Client: An arginine stands on a strand of the target's site, close to a methionine, between loops bearing cysteines and prolines. The target is an FHA domain-containing protein from Chloroflexota, and the design is a 63-residue helical minibinder.

Target: MRKCQECDHDNLVGAMVCEDCGFPLMTGQSGDAAAPVYGAVPVHTAGFDLRDEMRVYIEFVGFETRIELKPNAQTTFGRQDTNGAANPDVDLTPYGAFEKGVSRTHALMQRREHALMLQDLGSSNGTLVNGRRVAANQPRLIQDGDEIMFGQLAARVHFV

Starting binder: QSPREIFLSSEEGREEMEYIKQAYAGNADEYEGMTLEEVLNDPDSPLGYFYRRVIYRYLRELQ

The predicted pose of the binder on its target:
Amino acid sequence: MRKCQECDHDNLVGAMVCEDCGFPLMTGQSGDAAAPVYGAVPVHTAGFDLRDEMRVYIEFVGFETRIELKPNAQTTFGRQDTNGAANPDVDLTPYGAFEKGVSRTHALMQRREHALMLQDLGSSNGTLVNGRRVAANQPRLIQDGDEIMFGQLAARVHFV
Amino acid sequence: QSPREIFLSSEEGREEMEYIKQAYAGNADEYEGMTLEEVLNDPDSPLGYFYRRVIYRYLRELQ
């Protein structure tokens, strides 16, 4: 057993974070930039652990351009309205959004607490993650390499 | 009172739990056959990891 230094909760040896309060029990091992250990430390968090120093890129299938999501911010996705009524943070119009059924206010990504969350904002044609529908206004946790469909517009997420 | 209990009794804690319940419902296909409590206590669960990170940040901000 390993006692949490923040709350004194007894945890299993090898636990990454305290079961009770979330304090990092592996402090300095997973986030230590001085001497990274490849393949040994981050294996439990591969794919969904979005550390603060990492970057997030969105790649649209069939296009060479990538969009970088801003750190510590939420980002709206949709097609821009020429009348100025809709103004998404990421305008999907250059990627054929209208023809692919993308709504003006389609989806929201939020980066916080070492995670990336996606929610559909009530789009007409829906949002899929890896082929599975995301219910409107219900957050979906996104992992490295996930495929997102905004209507029929396909995108892939990269944590770097 | 444990750190988890302090967090869950706060307004911020209750708001975050509503968000987590919505995320659990939105990922129901991934968590088939598991209760919310089982998901949150699973050390390999991405939503459980998020939950514990939220508690940790809340407690750090109190200091």
């Amino acid at each position: 057993m390993r006692k949490c230094q923040e709350c004194d909760h007894d945890n299993l040896v090898g636990a990454m974070v305290c079961e009770d309060c979330g304090f990092p029990l592996m402090t300095g091992q997973s986030g230590d930039a001085a001497a990274p250990v490849y393949g040994a430390v981050p294996v439990h968090t591969a794919g969904f652990d979005l550390r603060d120093e990492m970057r997030v890129y969105i790649e649209f299938v069939g296009f060479e351009t990538r969009i970088e999501l801003k750190p510590n911010a939420q980002t709206t996705f949709g097609r821009q309205d020429t009348n100025g009524a809709a103004n998404p943070d990421v305008d999907l119009t250059p990627y054929g959004a209208f023809e692919k059924g993308v709504s003006r206010t389609h989806a929201l990504m939020q980066r916080r607490e070492h995670a990336l969350m996606l929610q559909d904002l009530g789009s007409s044609n829906g949002t899929l993650v890896n082929g599975r529908r995301v219910a409107a206004n219900q957050p979906r946790l996104i992992q490295d390499g996930d495929e997102i469909m905004f209507g029929q517009l396909a995108a892939r997420v990269h944590f770097v | 009172q444990s750190p988890r209990e302090i967090f869950l009794s706060s307004e911020e804690g209750r708001e975050e739990m509503e968000y987590i319940k919505q995320a659990y419902a939105g990922n129901a296909d991934e968590y088939e056959g598991m209760t919310l409590e089982e998901v949150l206590n699973d050390p390999d669960s991405p939503l459980g990891y998020f939950y514990r990170r939220v508690i940790y940040r809340y407690l750090r901000e109190l200091q």

Consultant: All the structures and outcomes here are computed and may not match real binding. Mutations are always in the binder, and each mutant is compared with the parent, the best design so far.

Client: What does Pro3Ala + Gly26Pro do?

Consultant: Predicted binding is much weaker. Pro3 rests against the target's Cys7 and Cys21, while Gly26 grazes its Gln138. The mutant has no reliable placement. Proline may distort helix 2, but neither mutation is isolated.

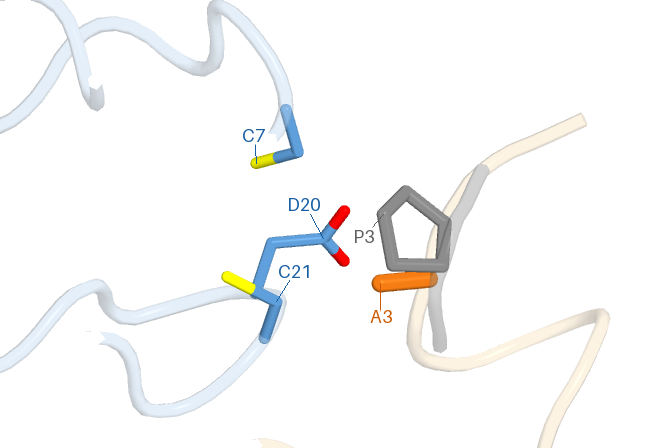
Pro3Ala overlaid on the parent's pose near target Cys7, Asp20 and Cys21, with the old side chain gray, the new orange and target residues blue. Each close-up shows one of several predicted models, with close polar atoms joined by dashes; the description keeps to bonds found in a majority of the models.

Client: And Gly26Ala + Phe50Met + Arg53Tyr?

Consultant: Predicted binding is reduced, and the binding arrangement becomes uncertain. In the parent, Phe50 lies against target Arg112, Glu113, Ala115 and Met117, and Arg53 hydrogen-bonds to target His114. Losing the ring or the arginine could contribute.

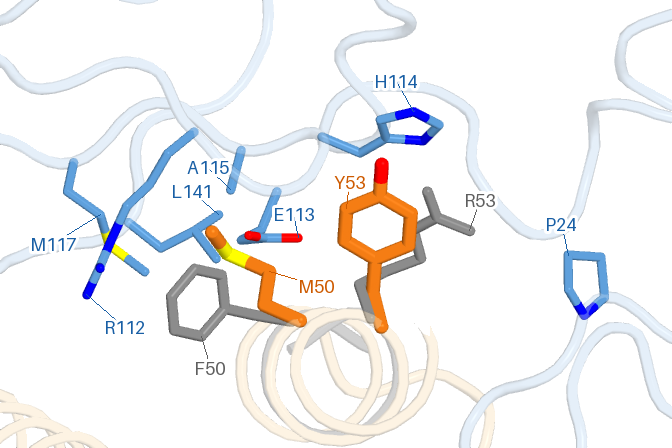
Phe50Met + Arg53Tyr overlaid on the parent's pose near target Arg112, Glu113, His114 and Met117.

Client: Gln22Ser?

Consultant: Predicted binding is essentially unchanged, so the parent stays. Either side chain only brushes the target's Asn137, Gln138 and Pro139.

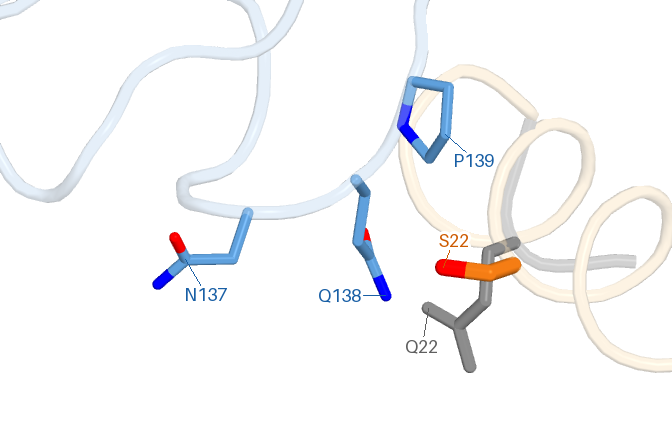
Gln22Ser beside target Asn137, Gln138 and Pro139.

Client: How about Glu16Arg + Arg57Ala?

Consultant: The pair is expected to reduce affinity sharply. It removes the salt bridges from Glu16 to target Arg112 and from Arg57 to target Glu113, and no trustworthy complex emerges.

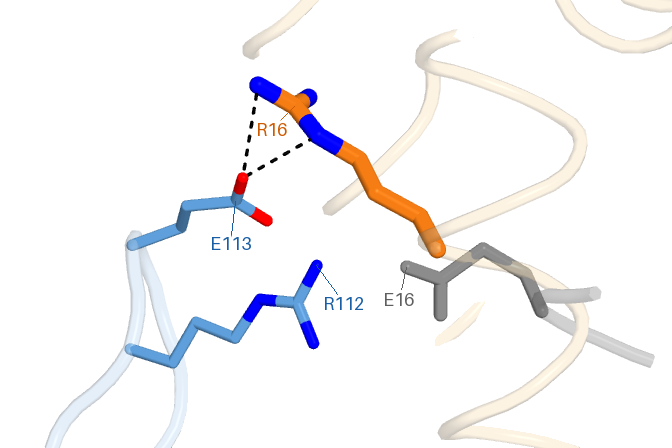
Glu16Arg near target Arg112 and Glu113.

Client: And Glu16Arg alone?

Consultant: It is predicted to be harmful, again without a clear placement. A positive charge replaces the partner of target Arg112, probably turning attraction into repulsion. The larger loss with Arg57Ala added suggests that Arg57 contributes too.

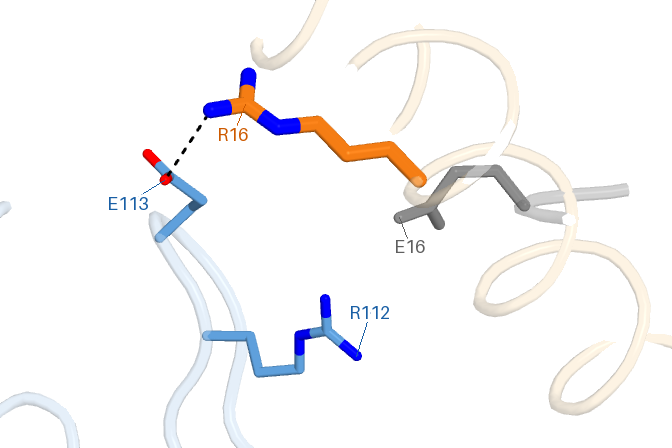
Glu16Arg as a single mutation, near target Arg112 and Glu113.

Client: What about Ser2Asp + Ala25Leu + Phe50Lys?

Consultant: Predicted binding is greatly reduced, and the docking is unresolved. Ser2 and Ala25 hardly reach the target, so suspicion falls on exchanging the well-packed Phe50 for a positive charge beside target Arg112.

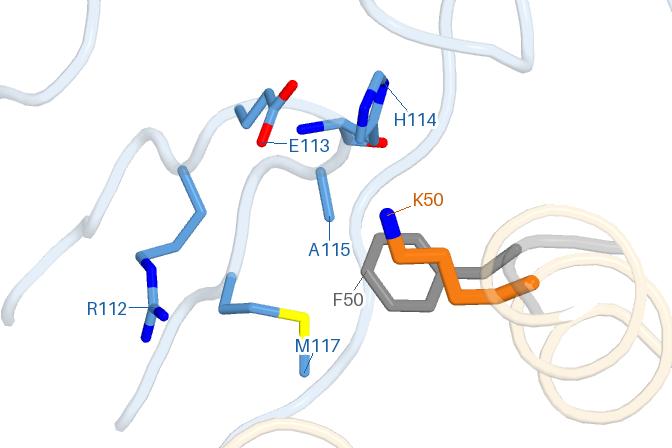
Phe50Lys among target Arg112, Glu113, Ala115 and Met117.

Client: Arg4Asn + Glu16Lys + Glu30Ile?

Consultant: These are predicted to be very harmful, leaving no dependable pose. Arg4 can no longer form its salt bridge with target Asp20, and position 16 again turns positive. Glu30 only skims target Arg132 and Arg140 in the parent.

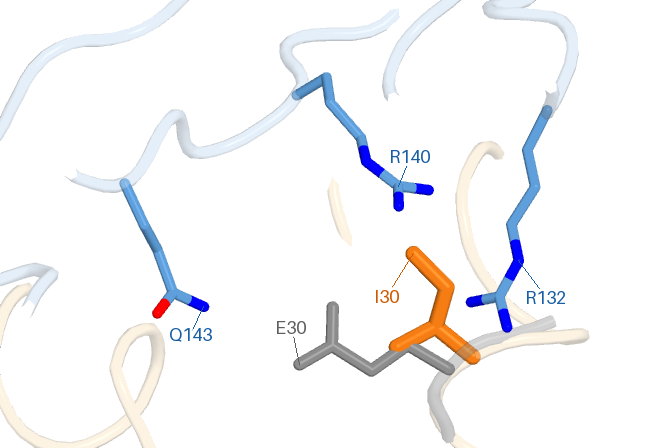
Glu30Ile overlaid on the parent's pose near target Arg132 and Arg140.

Client: How does Asn27Leu + Pro46Glu + Arg52Asp fare?

Consultant: Predicted binding is far weaker, with the placement in doubt. Leucine cannot replace Asn27's side-chain hydrogen bonds to target Arg140 and the Pro139 backbone. Acids also arrive where Pro46 meets target Phe48 and Leu141, and where Arg52 meets target Val17 and Glu19. Any of these could hurt.

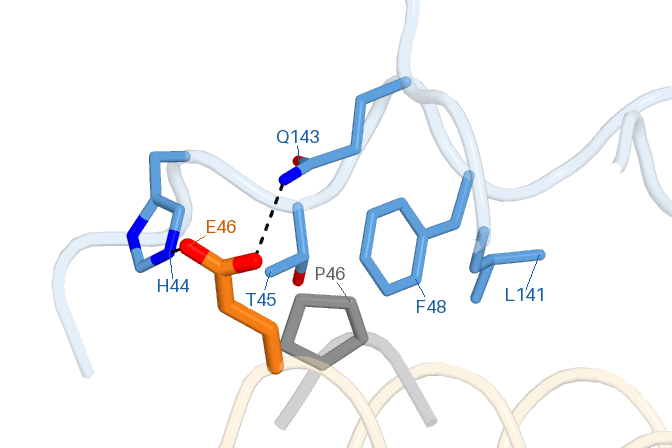
Pro46Glu near target Thr45, Phe48 and Leu141.

Client: Tyr19Ile + Pro46Ala + Tyr49Trp?

Consultant: This mutant is expected to reduce affinity and has no convincing pose. Tyr19 covers target Met117 and Pro139, while Tyr49 hydrogen-bonds to target Asp49 and contacts Phe48 and His114. The replacements stay hydrophobic, so shape may be the problem.

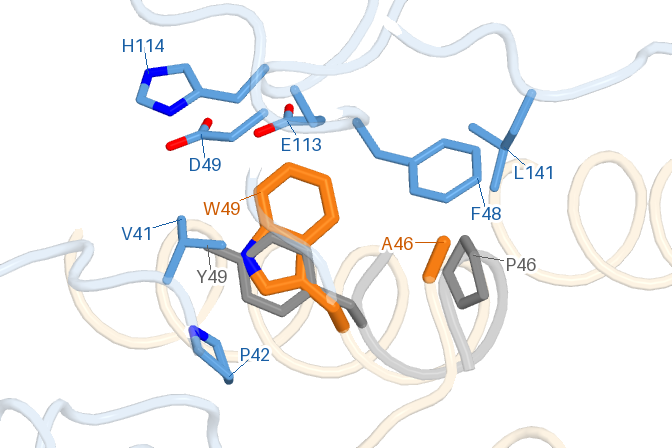
Tyr49Trp + Pro46Ala near target Phe48, Asp49, His114 and Leu141.

Client: And Arg4Lys + Phe50Val + Arg53Lys?

Consultant: Predicted binding is much reduced, and the complex is poorly defined. Charges are preserved, but lysine has less hydrogen-bonding capacity than arginine, and valine may be too small to fill Phe50's place.

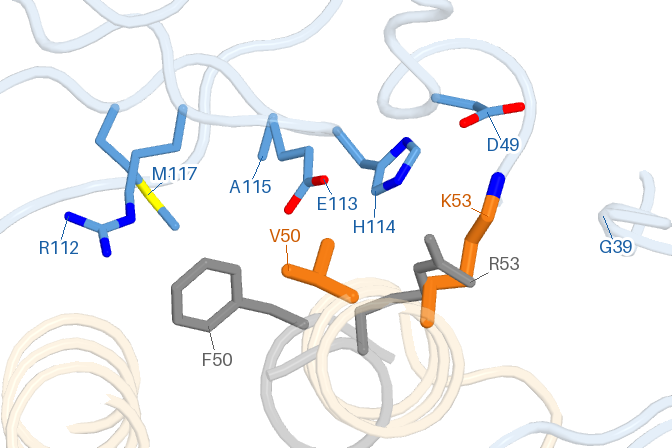
Phe50Val + Arg53Lys near target Arg112, Glu113, His114 and Met117.

Client: What does Glu30Asp do?

Consultant: It is predicted to be harmless, with no real gain, and is not kept. Asp30 forms a salt bridge with target Arg140, and binder Asp29 settles against target Arg132. Evidently an extra ion pair need not pay.

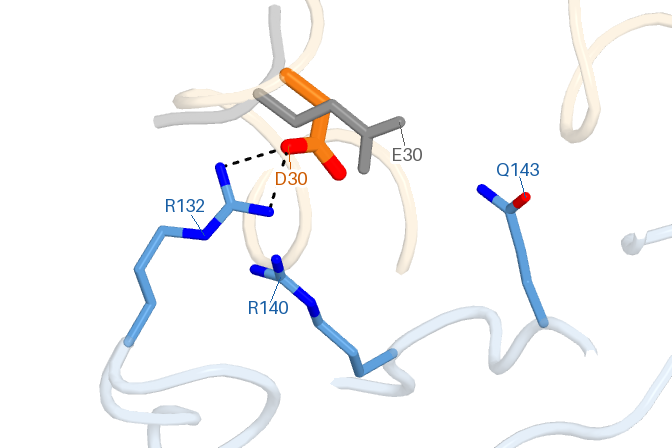
Glu30Asp near target Arg132 and Arg140.

Client: Tyr19Phe + Ala25Leu + Asp44Glu?

Consultant: Predicted binding is improved, and this becomes the parent. Phe19 keeps target Met117 and Pro139 and adds Gln110, while Leu25 stays marginal. Asp44 scarcely meets the target, but Glu44 contacts its Pro42 and hydrogen-bonds to the backbone of its Val43 and His44. Some contacts elsewhere disappear, including binder Pro46's with target Leu141. No single mutation can be credited.

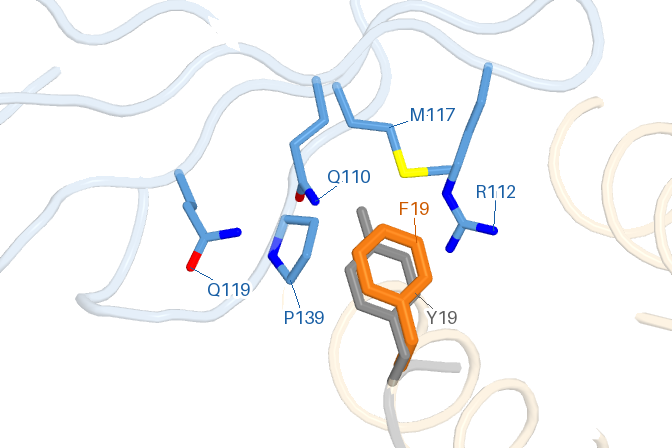
Tyr19Phe beside target Gln110, Met117 and Pro139.

Client: How about Glu30Leu + Glu44Ser?

Consultant: Together they are expected to enhance affinity, and both are carried forward. Position 30 trades the salt bridge it makes in this parent, with target Arg140, for hydrophobic contact with target Phe48. Binder Asn27 gains a hydrogen bond to the target's Leu141 backbone. Ser44 gives up the glutamate's hydrogen bonds, so those appear dispensable in this combination.

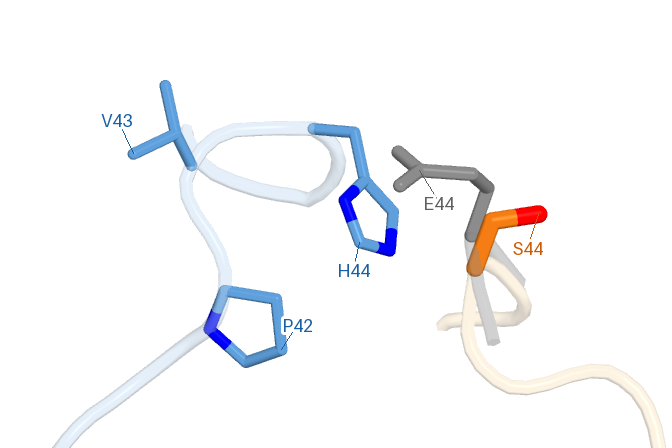
Glu44Ser near target Pro42, Val43 and His44.

Client: Leu8Glu?

Consultant: Predicted binding is stronger, making this the new parent. Neither residue has a lasting target contact, so direct interactions do not explain it. The binder shifts: Arg52 leaves target Val17 and pairs with target Glu6, while Arg53 and Val54 recover contacts with target His114 and Glu113 lost in the previous step.

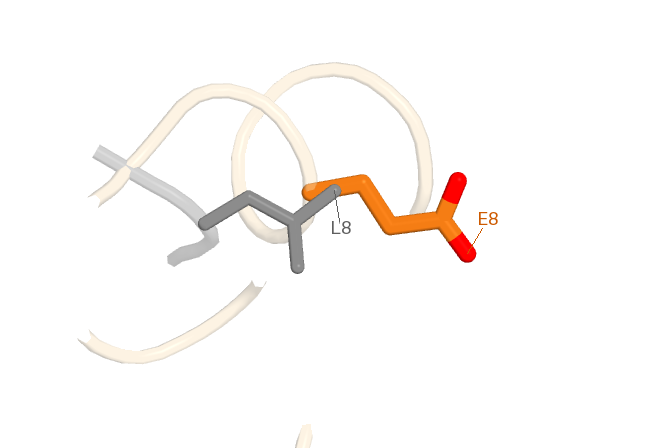
Leu8Glu, with no target residue close enough to draw.

Client: What about Leu47Tyr + Tyr56Leu?

Consultant: Predicted binding is far weaker, with no credible placement. Tyr56 spreads across the target loop from Cys21 to Pro24, which leucine may cover poorly. A tyrosine at 47 could also crowd target Met117 and Leu141, which Leu47 just reaches.

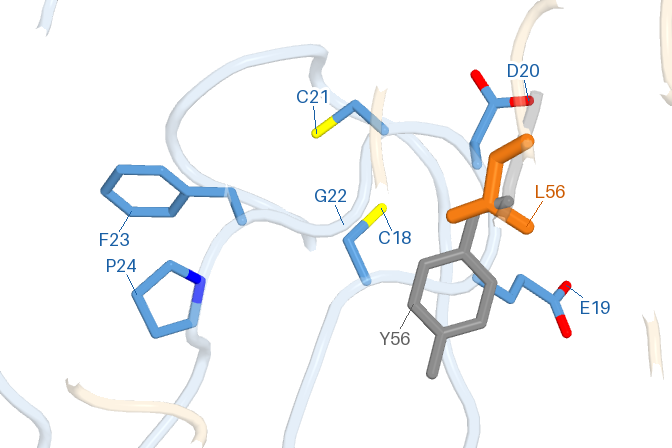
Tyr56Leu beside target Cys21, Gly22, Phe23 and Pro24.

Client: And Gln22Ser + Leu25Lys?

Consultant: The combination is predicted to be harmful. In this parent Gln22 hydrogen-bonds to target Gln138, a bond the serine loses, so a previously neutral mutation may now have a cost. Lys25 remains peripheral, though it could share the blame. Binder Arg52 and Arg53 also lose their bonds to target Glu6 and His114.

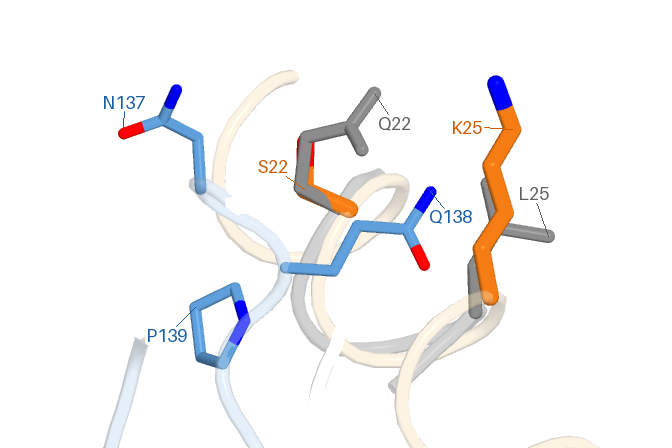
Gln22Ser + Leu25Lys near target Asn137, Gln138 and Pro139.

Client: Glu16Met + Tyr49Phe?

Consultant: Predicted binding is sharply reduced. Met16 touches target Glu113 instead of pairing with Arg112. Phe49 lacks the hydroxyl of Tyr49, which hydrogen-bonds to target His114 in this parent, and moves to target Val41 and Thr45. The binder shifts, bringing its Glu12 near the like-charged target Glu113. Both lost polar links may help hold it in position.

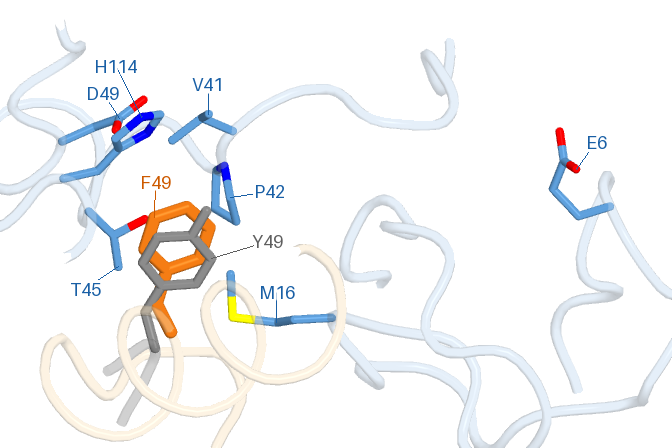
Tyr49Phe with target Val41, Thr45 and His114.

Client: Which design comes out best overall?

Consultant: The one carrying Leu8Glu + Tyr19Phe + Ala25Leu + Glu30Leu + Asp44Ser. Its predicted binding is much stronger than the starting design's, and its interface is modelled with confidence.

Final binder: QSPREIFESSEEGREEMEFIKQAYLGNADLYEGMTLEEVLNDPSSPLGYFYRRVIYRYLRELQ

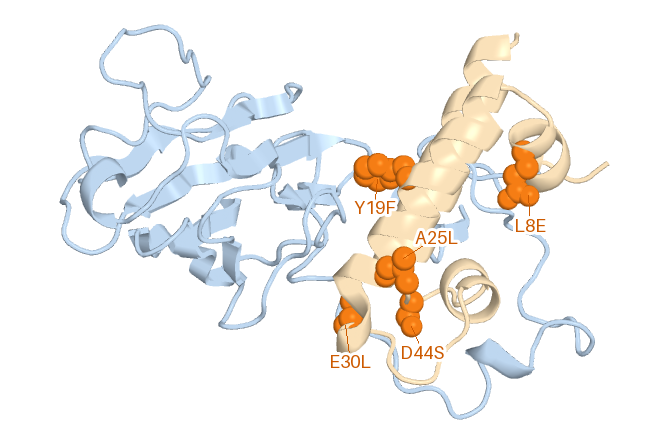
The final complex, with the target pale blue, the binder pale orange and side chains that differ from the start as orange spheres.

Client: So what does this target want from a binder?

Consultant: The predictions favor an interface carried by helices 2 and 4, with aromatic packing framed by matched charges. Phe19 and Phe50 cover target Met117, Tyr56 lies on the target's Cys21 loop, and Pro46 and Leu30 meet target Phe48. Glu16 supplies an acid for target Arg112, and Asp29 does so for Arg132 and Arg140. Arg53 and Arg57 face target Glu113, and Arg52 faces target Glu6. Gln22, Asn27 and Tyr49 hydrogen-bond to target Gln138, the Pro139 and Leu141 backbone, and His114, respectively.

The clearest thing to avoid is a positive charge at binder position 16. The predictions also disfavor giving up the rings at 19, 50 and 56, the hydroxyl at 49 or the interface arginines, although that evidence comes from combined mutations.